The target, a helix-turn-helix transcriptional regulator from Eubacteriales: MTYNDNIKRLREQHGMSQAEVANAIGVSKAAVCGWELGNKTLSIANLCCLADLFLVTTDEILGRRSK

The starting nanobody, numbered sequentially along its chain: EVQLQASGGGLVQAGGSLRLSCAASGRTDDIFMMAWFRQAPGKEREFVTAIFWSSGSASYTDSVKGRFTISRDNAKNTVYLEMNSLKPEDTAVYYCATNTMVYDGGGGVKGYDVYWGQGTQVTVSS

Here is the predicted structure of the unmutated complex.
Amino acid sequence: MTYNDNIKRLREQHGMSQAEVANAIGVSKAAVCGWELGNKTLSIANLCCLADLFLVTTDEILGRRSK
Amino acid sequence: EVQLQASGGGLVQAGGSLRLSCAASGRTDDIFMMAWFRQAPGKEREFVTAIFWSSGSASYTDSVKGRFTISRDNAKNTVYLEMNSLKPEDTAVYYCATNTMVYDGGGGVKGYDVYWGQGTQVTVSS
Repeated sequence: MTYNDNIKRLREQHGMSQAEVANAIGVSKAAVCGWELGNKTLSIANLCCLADLFLVTTDEILGRRSK
Repeated sequence: EVQLQASGGGLVQAGGSLRLSCAASGRTDDIFMMAWFRQAPGKEREFVTAIFWSSGSASYTDSVKGRFTISRDNAKNTVYLEMNSLKPEDTAVYYCATNTMVYDGGGGVKGYDVYWGQGTQVTVSS
């Protein structure tokens, strides 16, 4: 649940549509939509790519405290 | 490898203005986005603004909209942050960051490499 909201927040913060995020990391728009709705699990590879795309840590996406 | 050099920080009174710059050097061919983040004492680092390199399209966090403007000079691989109407709550270390596209041998984007500059201190006194 936490990462669903964080992906949407970060995407909107960066002014990107779901289609633009999908193109930027090489997934379908449906995958991005599914992550934001909680209908699909987020792979580790996609988690890392989203973090690099948004210039945040994976912990920020996952909603975990910094060490 | 990309190196980022940020400059322009300083001390200013509330209502004042500052201009930050961040110059990228090294392997800059595939810059996707350049961004500014800031970290105030005792707080988590937060997004301030970003500019997409090819389109020039920019985004801003709500607290700086209308006061801050990001711009780019592609020829110099440099971004600028014009900060106006500064408030004490804008006091922070400001970091520039960039990501560069990494391609898979077929021309698709495989992922991104991320680079951070050193911070520059901005202090806004009341």

The site on the target included helical residues Gln13, His14, Ala24, Ile25, Cys49, Asp52 and Leu53, and loop residues Gly15, Met16, Leu55 and Arg65. None of these binders was made or assayed; all structures and binding effects are predictions. Each variant was built on and compared with the working design, the best one up to that point.

The first variant combined F32Y in CDR1 with F52M in CDR2. Phe32 had rested on target Leu53, and Phe52 on target Met16. Predicted binding was much stronger, and both mutations were kept. Tyr32 reached Met16 as well as Leu53, while Met52 stayed on Met16. Broader hydrophobic coverage may have helped, though neither mutation was tried alone.

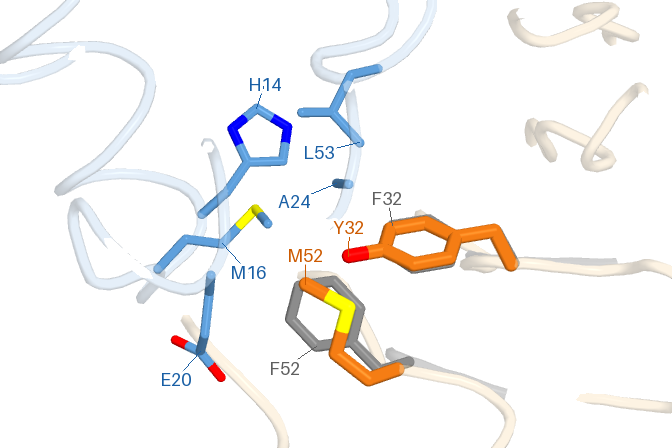
F32Y and F52M near target Met16 and Leu53, with old side chains gray, new ones orange and target residues blue. Dashes in these pictures mark polar contacts in a single prediction; only those that persist from model to model count as bonds in the text.

M33K replaced a CDR1 methionine lying against target His14 and Leu55. Predicted affinity increased, and the mutation was carried forward. Lys33 hydrogen-bonded to His14 and the target Leu53 backbone. Satisfying these polar groups probably outweighed the packing lost by binder Met52 and Tyr112.

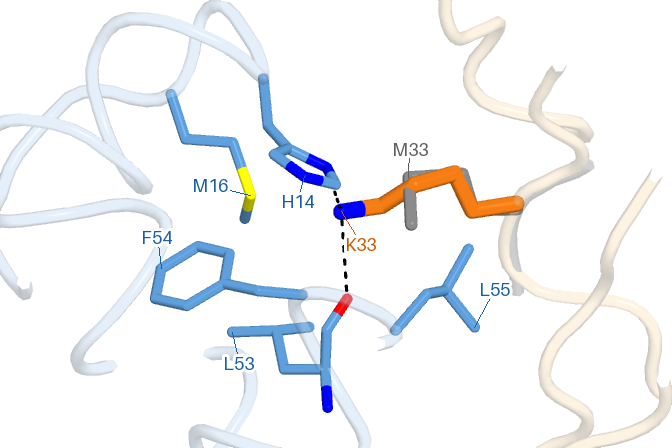
M33K beside target His14, Leu53 and Leu55.

K33G then removed the side chain making those bonds. By the model, this variant was far less likely to bind, so Lys33 stayed. No reliable pose emerged, plausibly because glycine cannot reach either partner.

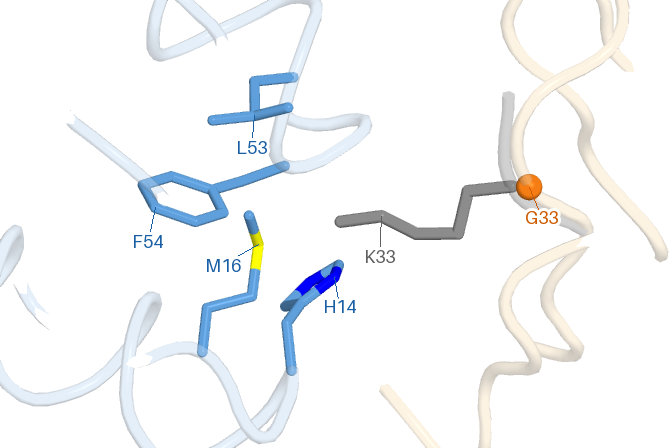
K33G overlaid on the earlier pose, near target His14 and Leu53.

V109S and Y112F came together in CDR3. Val109 had grazed target Ala24, while Tyr112 bonded to that residue's backbone and packed against target Ala24, Cys49 and Leu53. Predicted affinity was essentially unchanged, and neither was adopted. Ser109 only brushed target Ile25. Phe112 lost the hydrogen bond but covered target Ala24, Asp52 and Leu53, suggesting that the ring mattered more than its hydroxyl.

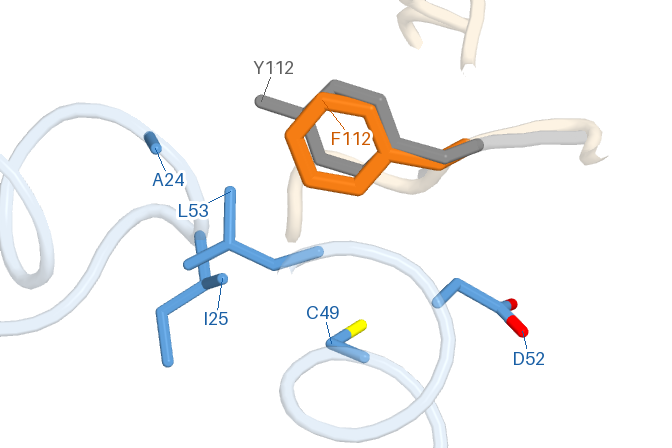
Y112F among target Ala24, Asp52 and Leu53.

A97L and Y112L changed an alanine at the edge of target Leu55 and the same tyrosine. Predicted binding was much weaker, and both were dropped. Leu97 now pressed on Leu55 while binder Trp116 lost it, and Leu112 retained only target Leu53. Crowding near Leu55 or loss of the ring could have been responsible.

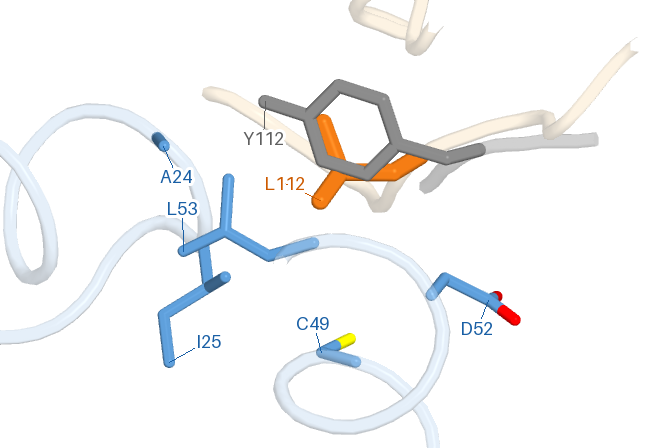
Y112L facing target Ala24, Cys49 and Leu53.

Another variant carried Y32F, S59I and Y112E. Tyr32 had touched target Leu53, Ser59 had bonded to the backbone of target Gln13 and His14, and Tyr112 had covered the patch around target Ala24. Predicted affinity decreased sharply, and the set was discarded. The model found no dependable pose. Isoleucine lacks serine's hydroxyl, and glutamate would put a charge on a hydrophobic patch beside acidic target Asp52, so either may have hurt.

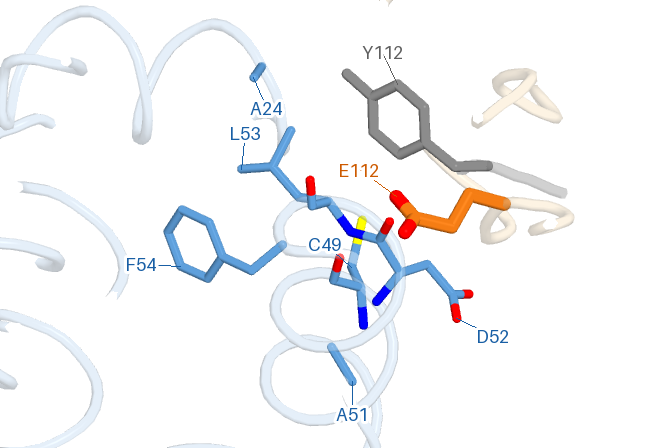
Y112E overlaid on the earlier pose, near target Ala24, Asp52 and Leu53.

Y32F and Y112F, both at rings touching target Leu53, were next joined by N99D. Asn99 in CDR3 had bonded to the backbone of target Asp52 and Leu53 and leaned on target Leu55. The combination was expected to reduce affinity and was not kept. Both phenylalanines still packed, but Asp99 lost the backbone bonds. It is the likeliest culprit, since a carboxylate cannot donate hydrogen bonds to carbonyls.

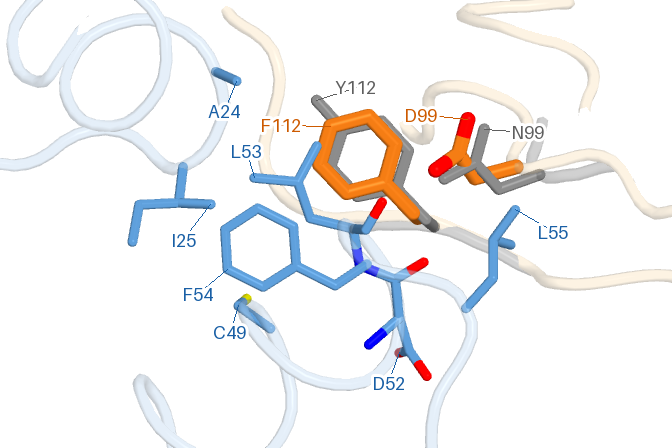
Y112F and N99D with target Ala24, Asp52, Leu53 and Leu55.

T98I and Y112W altered a threonine skimming target Leu55 and the tyrosine bonded to target Ala24. Much weaker predicted binding left the working design as it was. Ile98 remained peripheral, while Trp112 lost the bond and traded target Cys49 for Asp52. Phe112 had done the same without penalty, so the contacts do not explain the drop.

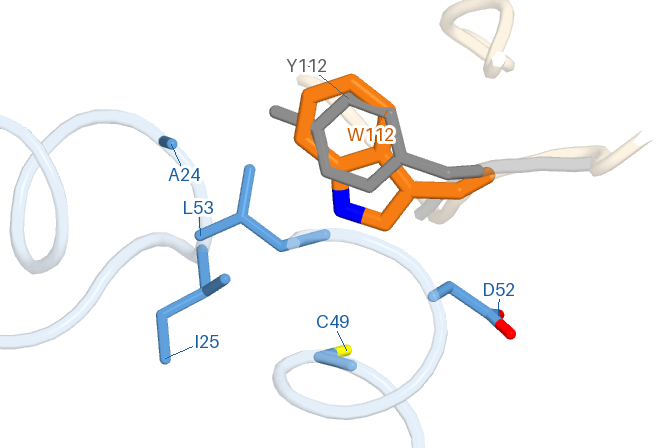
Y112W against target Ala24, Asp52 and Leu53.

N99G and G111L replaced the backbone-bonding asparagine and a glycine just reaching target Cys49. The model made this variant far less likely to bind, and it was set aside with no convincing pose. Lost hydrogen bonds or a reshaped CDR3 could account for that.

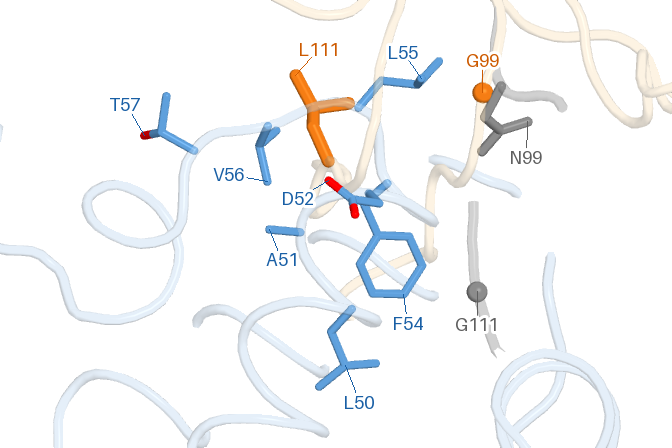
N99G and G111L overlaid on the earlier pose, near target Asp52 and Leu55.

M101F changed a CDR3 residue with no lasting target contact. Predicted affinity decreased greatly, so Met101 stayed. The binder could not be placed with confidence, and the contacts offer no reason; perhaps the methionine supported the loop's shape.

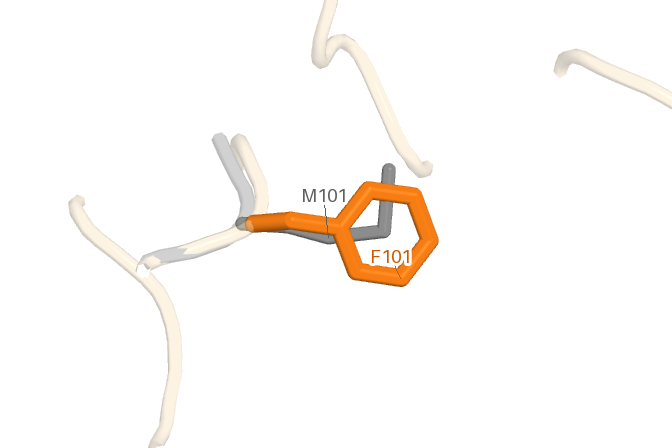
M101F, with no target residue close enough to draw.

K33Q and T100V involved the lysine bonded to target His14 and Leu53 and a threonine off the interface. Predicted binding was about the same, and the working design stood. Gln33 made both bonds and touched target Leu55, while Val100 stayed clear. Position 33 therefore seemed to need hydrogen bonding more than charge.

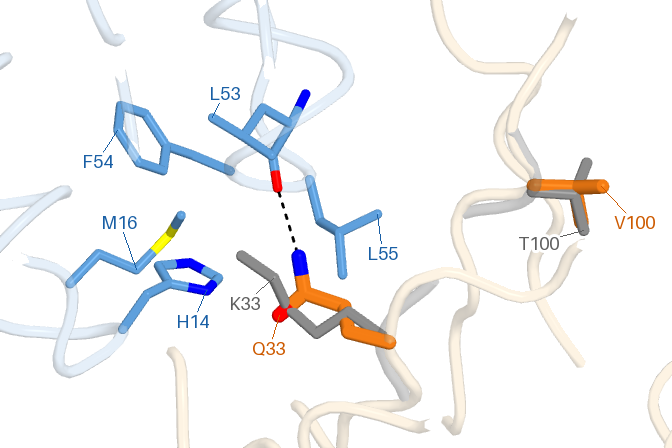
K33Q and T100V, shown with target His14, Leu53 and Leu55.

S54E replaced a CDR2 serine that had no regular partner on the target. It was expected to leave affinity about level and was not retained. Glu54 found no partner either, which probably explains the indifference.

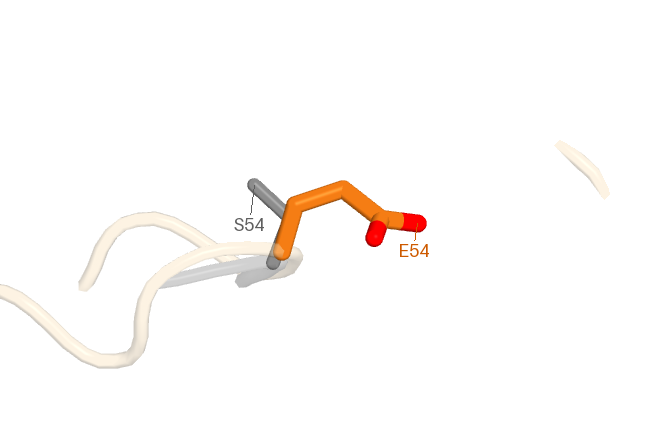
S54E, with no target residue within drawing range.

A50N, V109F and K110R were introduced together. Ala50 had grazed target His14, Val109 had grazed target Ala24, and Lys110 had no consistent contact. Predicted binding was stronger, and all three entered the working design. Asn50 packed against and hydrogen-bonded to His14, Phe109 settled on target Ile25 and Cys49, and Arg110 remained free. Binder Ser59 also moved one backbone bond from target His14 to Gly15. Filling two marginal contacts with matching chemistry likely helped, but the credit cannot be divided.

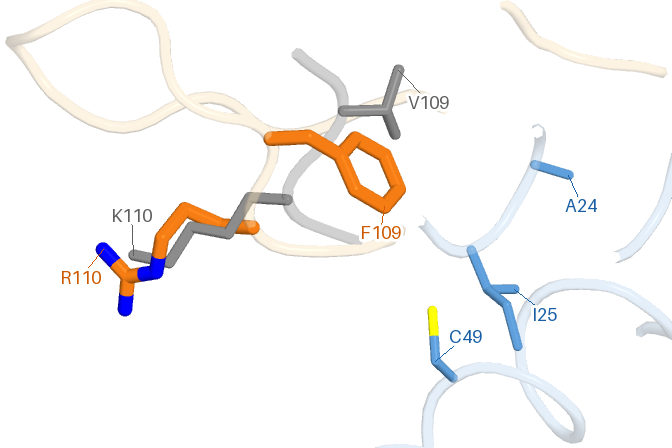
V109F and K110R, shown with target Ala24, Ile25 and Cys49.

V114F enlarged a CDR3 valine seated on target Asp52 and Leu55. It was expected to reduce affinity greatly and was rejected. Phe114 kept both contacts, but binder Asn99 lost its bond to target Leu53, and binder Tyr112 came off target Cys49 and Asp52. The ring apparently pushed its neighbors out of place.

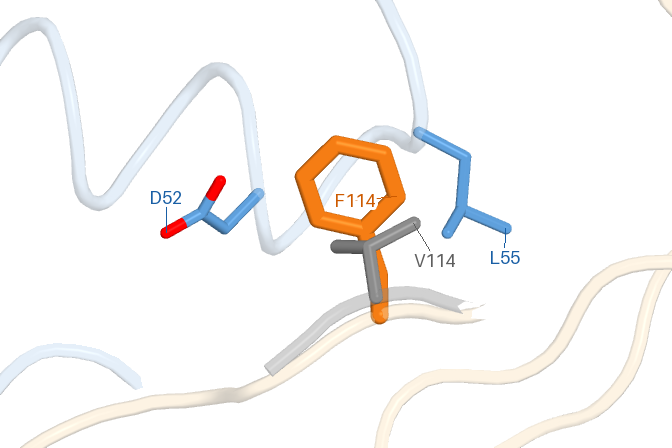
V114F beside target Asp52 and Leu55.

In the variant with Y32R and N50D, the old tyrosine had covered target Met16, Ala24 and Leu53, and the asparagine had bonded to target His14. Binding became far less likely by the model, and neither mutation survived. With no trustworthy pose, one can only infer that charges were costly to bury at one or both spots.

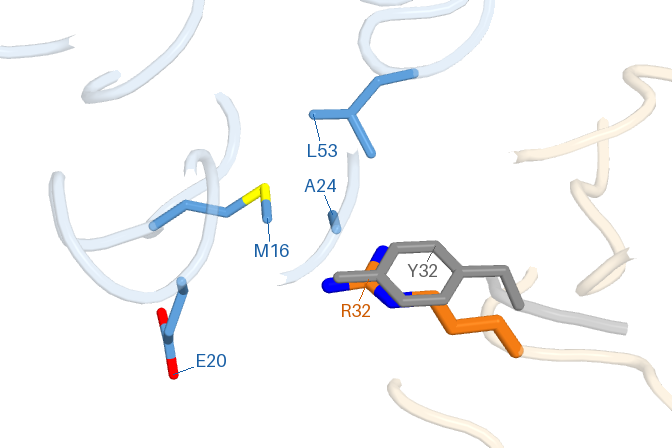
Y32R near target Met16, Glu20, Ala24 and Leu53.

F109L and Y112P replaced two CDR3 rings, the first on target Ile25 and Cys49, the second on target Cys49, Asp52 and Leu53. Predicted affinity decreased, so both rings stayed. Leu109 merely brushed target Asn23. Pro112 kept Asp52 and Leu53 but lacked the bond to target Ala24, and binder Asn99 lost its bond to Leu53. The smaller side chains probably could not span this patch.

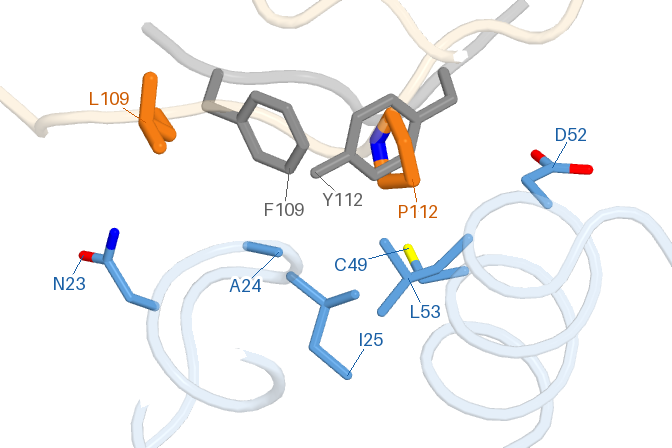
Y112P and F109L with target Asn23, Ile25, Cys49 and Leu53.

A35T and N50L changed an alanine bordering target Leu55 and the asparagine bonded to target His14. Predicted binding was much weaker, and the pair was dropped. Thr35 packed against Leu55 and Leu50 against His14, but His14 lost its bonds to both binder positions 50 and 33. Alanine at 50 had been tolerated, so the trouble may have been covering the histidine while leaving it without partners.

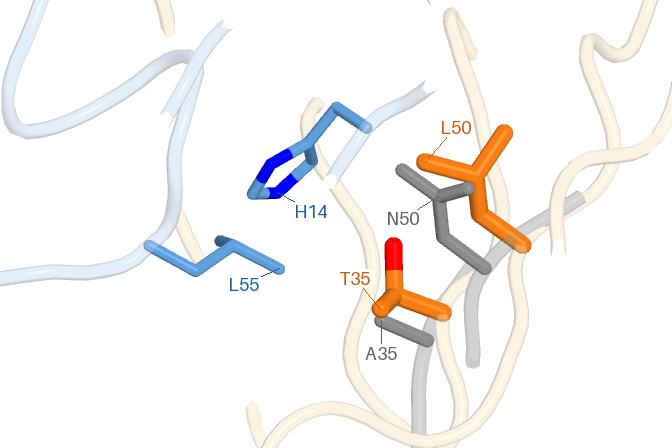
N50L and A35T next to target His14 and Leu55.

G111A added a methyl group to the glycine at the fringe of target Cys49. Predicted affinity hardly moved, and glycine was retained. Ala111 was just as marginal a contact, suggesting room for a methyl but little to gain from it.

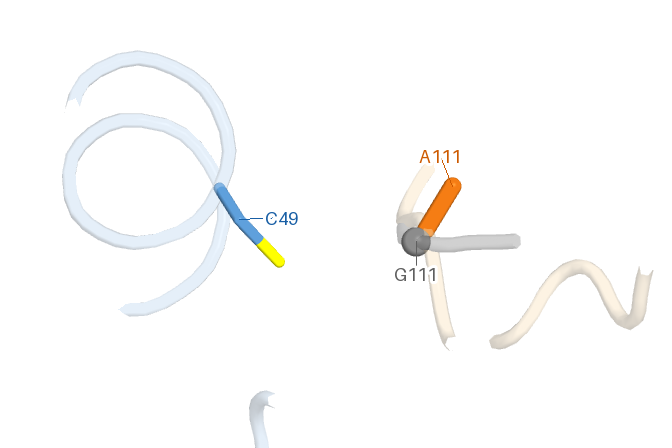
G111A near target Cys49.

G111N and V114P changed that glycine and the valine on target Asp52 and Leu55. Predicted affinity decreased steeply, and neither was kept. The pose shifted: Asn111 still only grazed target Cys49, Pro114 lost Leu55, binder Phe109 left target Ile25, and binder Glu44 lost its salt bridge to target Arg65. Proline may have distorted the loop, although its effect was not isolated.

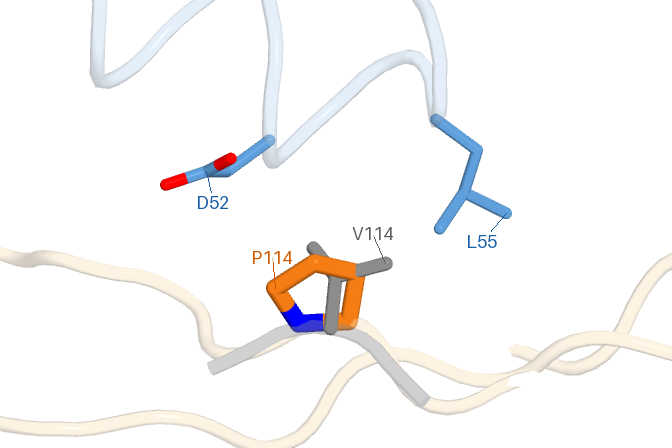
V114P with target Asp52 and Leu55.

The best design overall carried F32Y, M33K, A50N, F52M, V109F and K110R, with a confidently modelled interface and much stronger predicted binding than the start.

Its sequence: EVQLQASGGGLVQAGGSLRLSCAASGRTDDIYKMAWFRQAPGKEREFVTNIMWSSGSASYTDSVKGRFTISRDNAKNTVYLEMNSLKPEDTAVYYCATNTMVYDGGGGFRGYDVYWGQGTQVTVSS

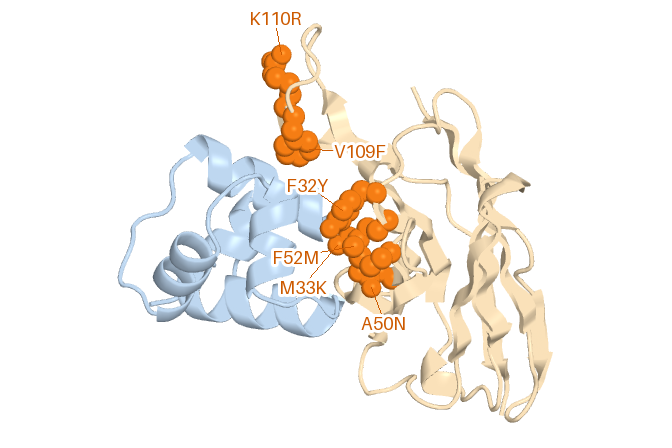
The final complex, with the target pale blue, the binder pale orange and side chains that differ from the start as orange spheres.

For this target, the predictions favor hydrogen-bonding side chains around target His14 and the exposed backbone: on the binder, lysine or glutamine at 33, asparagine at 50 and 99, and serine at 59. They favor tyrosine or phenylalanine rings, as in binder Tyr32, Phe109 and Tyr112, over the surface formed by target Met16, Ala24, Ile25, Cys49 and Leu53. Target Leu55 was well served by binder Phe37, Trp116 and a compact Val114, while framework Phe47 and Glu44 engaged target His14 and Arg65, respectively. The predictions argue against glycine at 33 and phenylalanine at 101 or 114. Less directly, since these came in combinations, they also disfavor extra bulk near Leu55, charges at 32, 50, 99 or 112, leucine or tryptophan at 112, and proline at 112 or 114.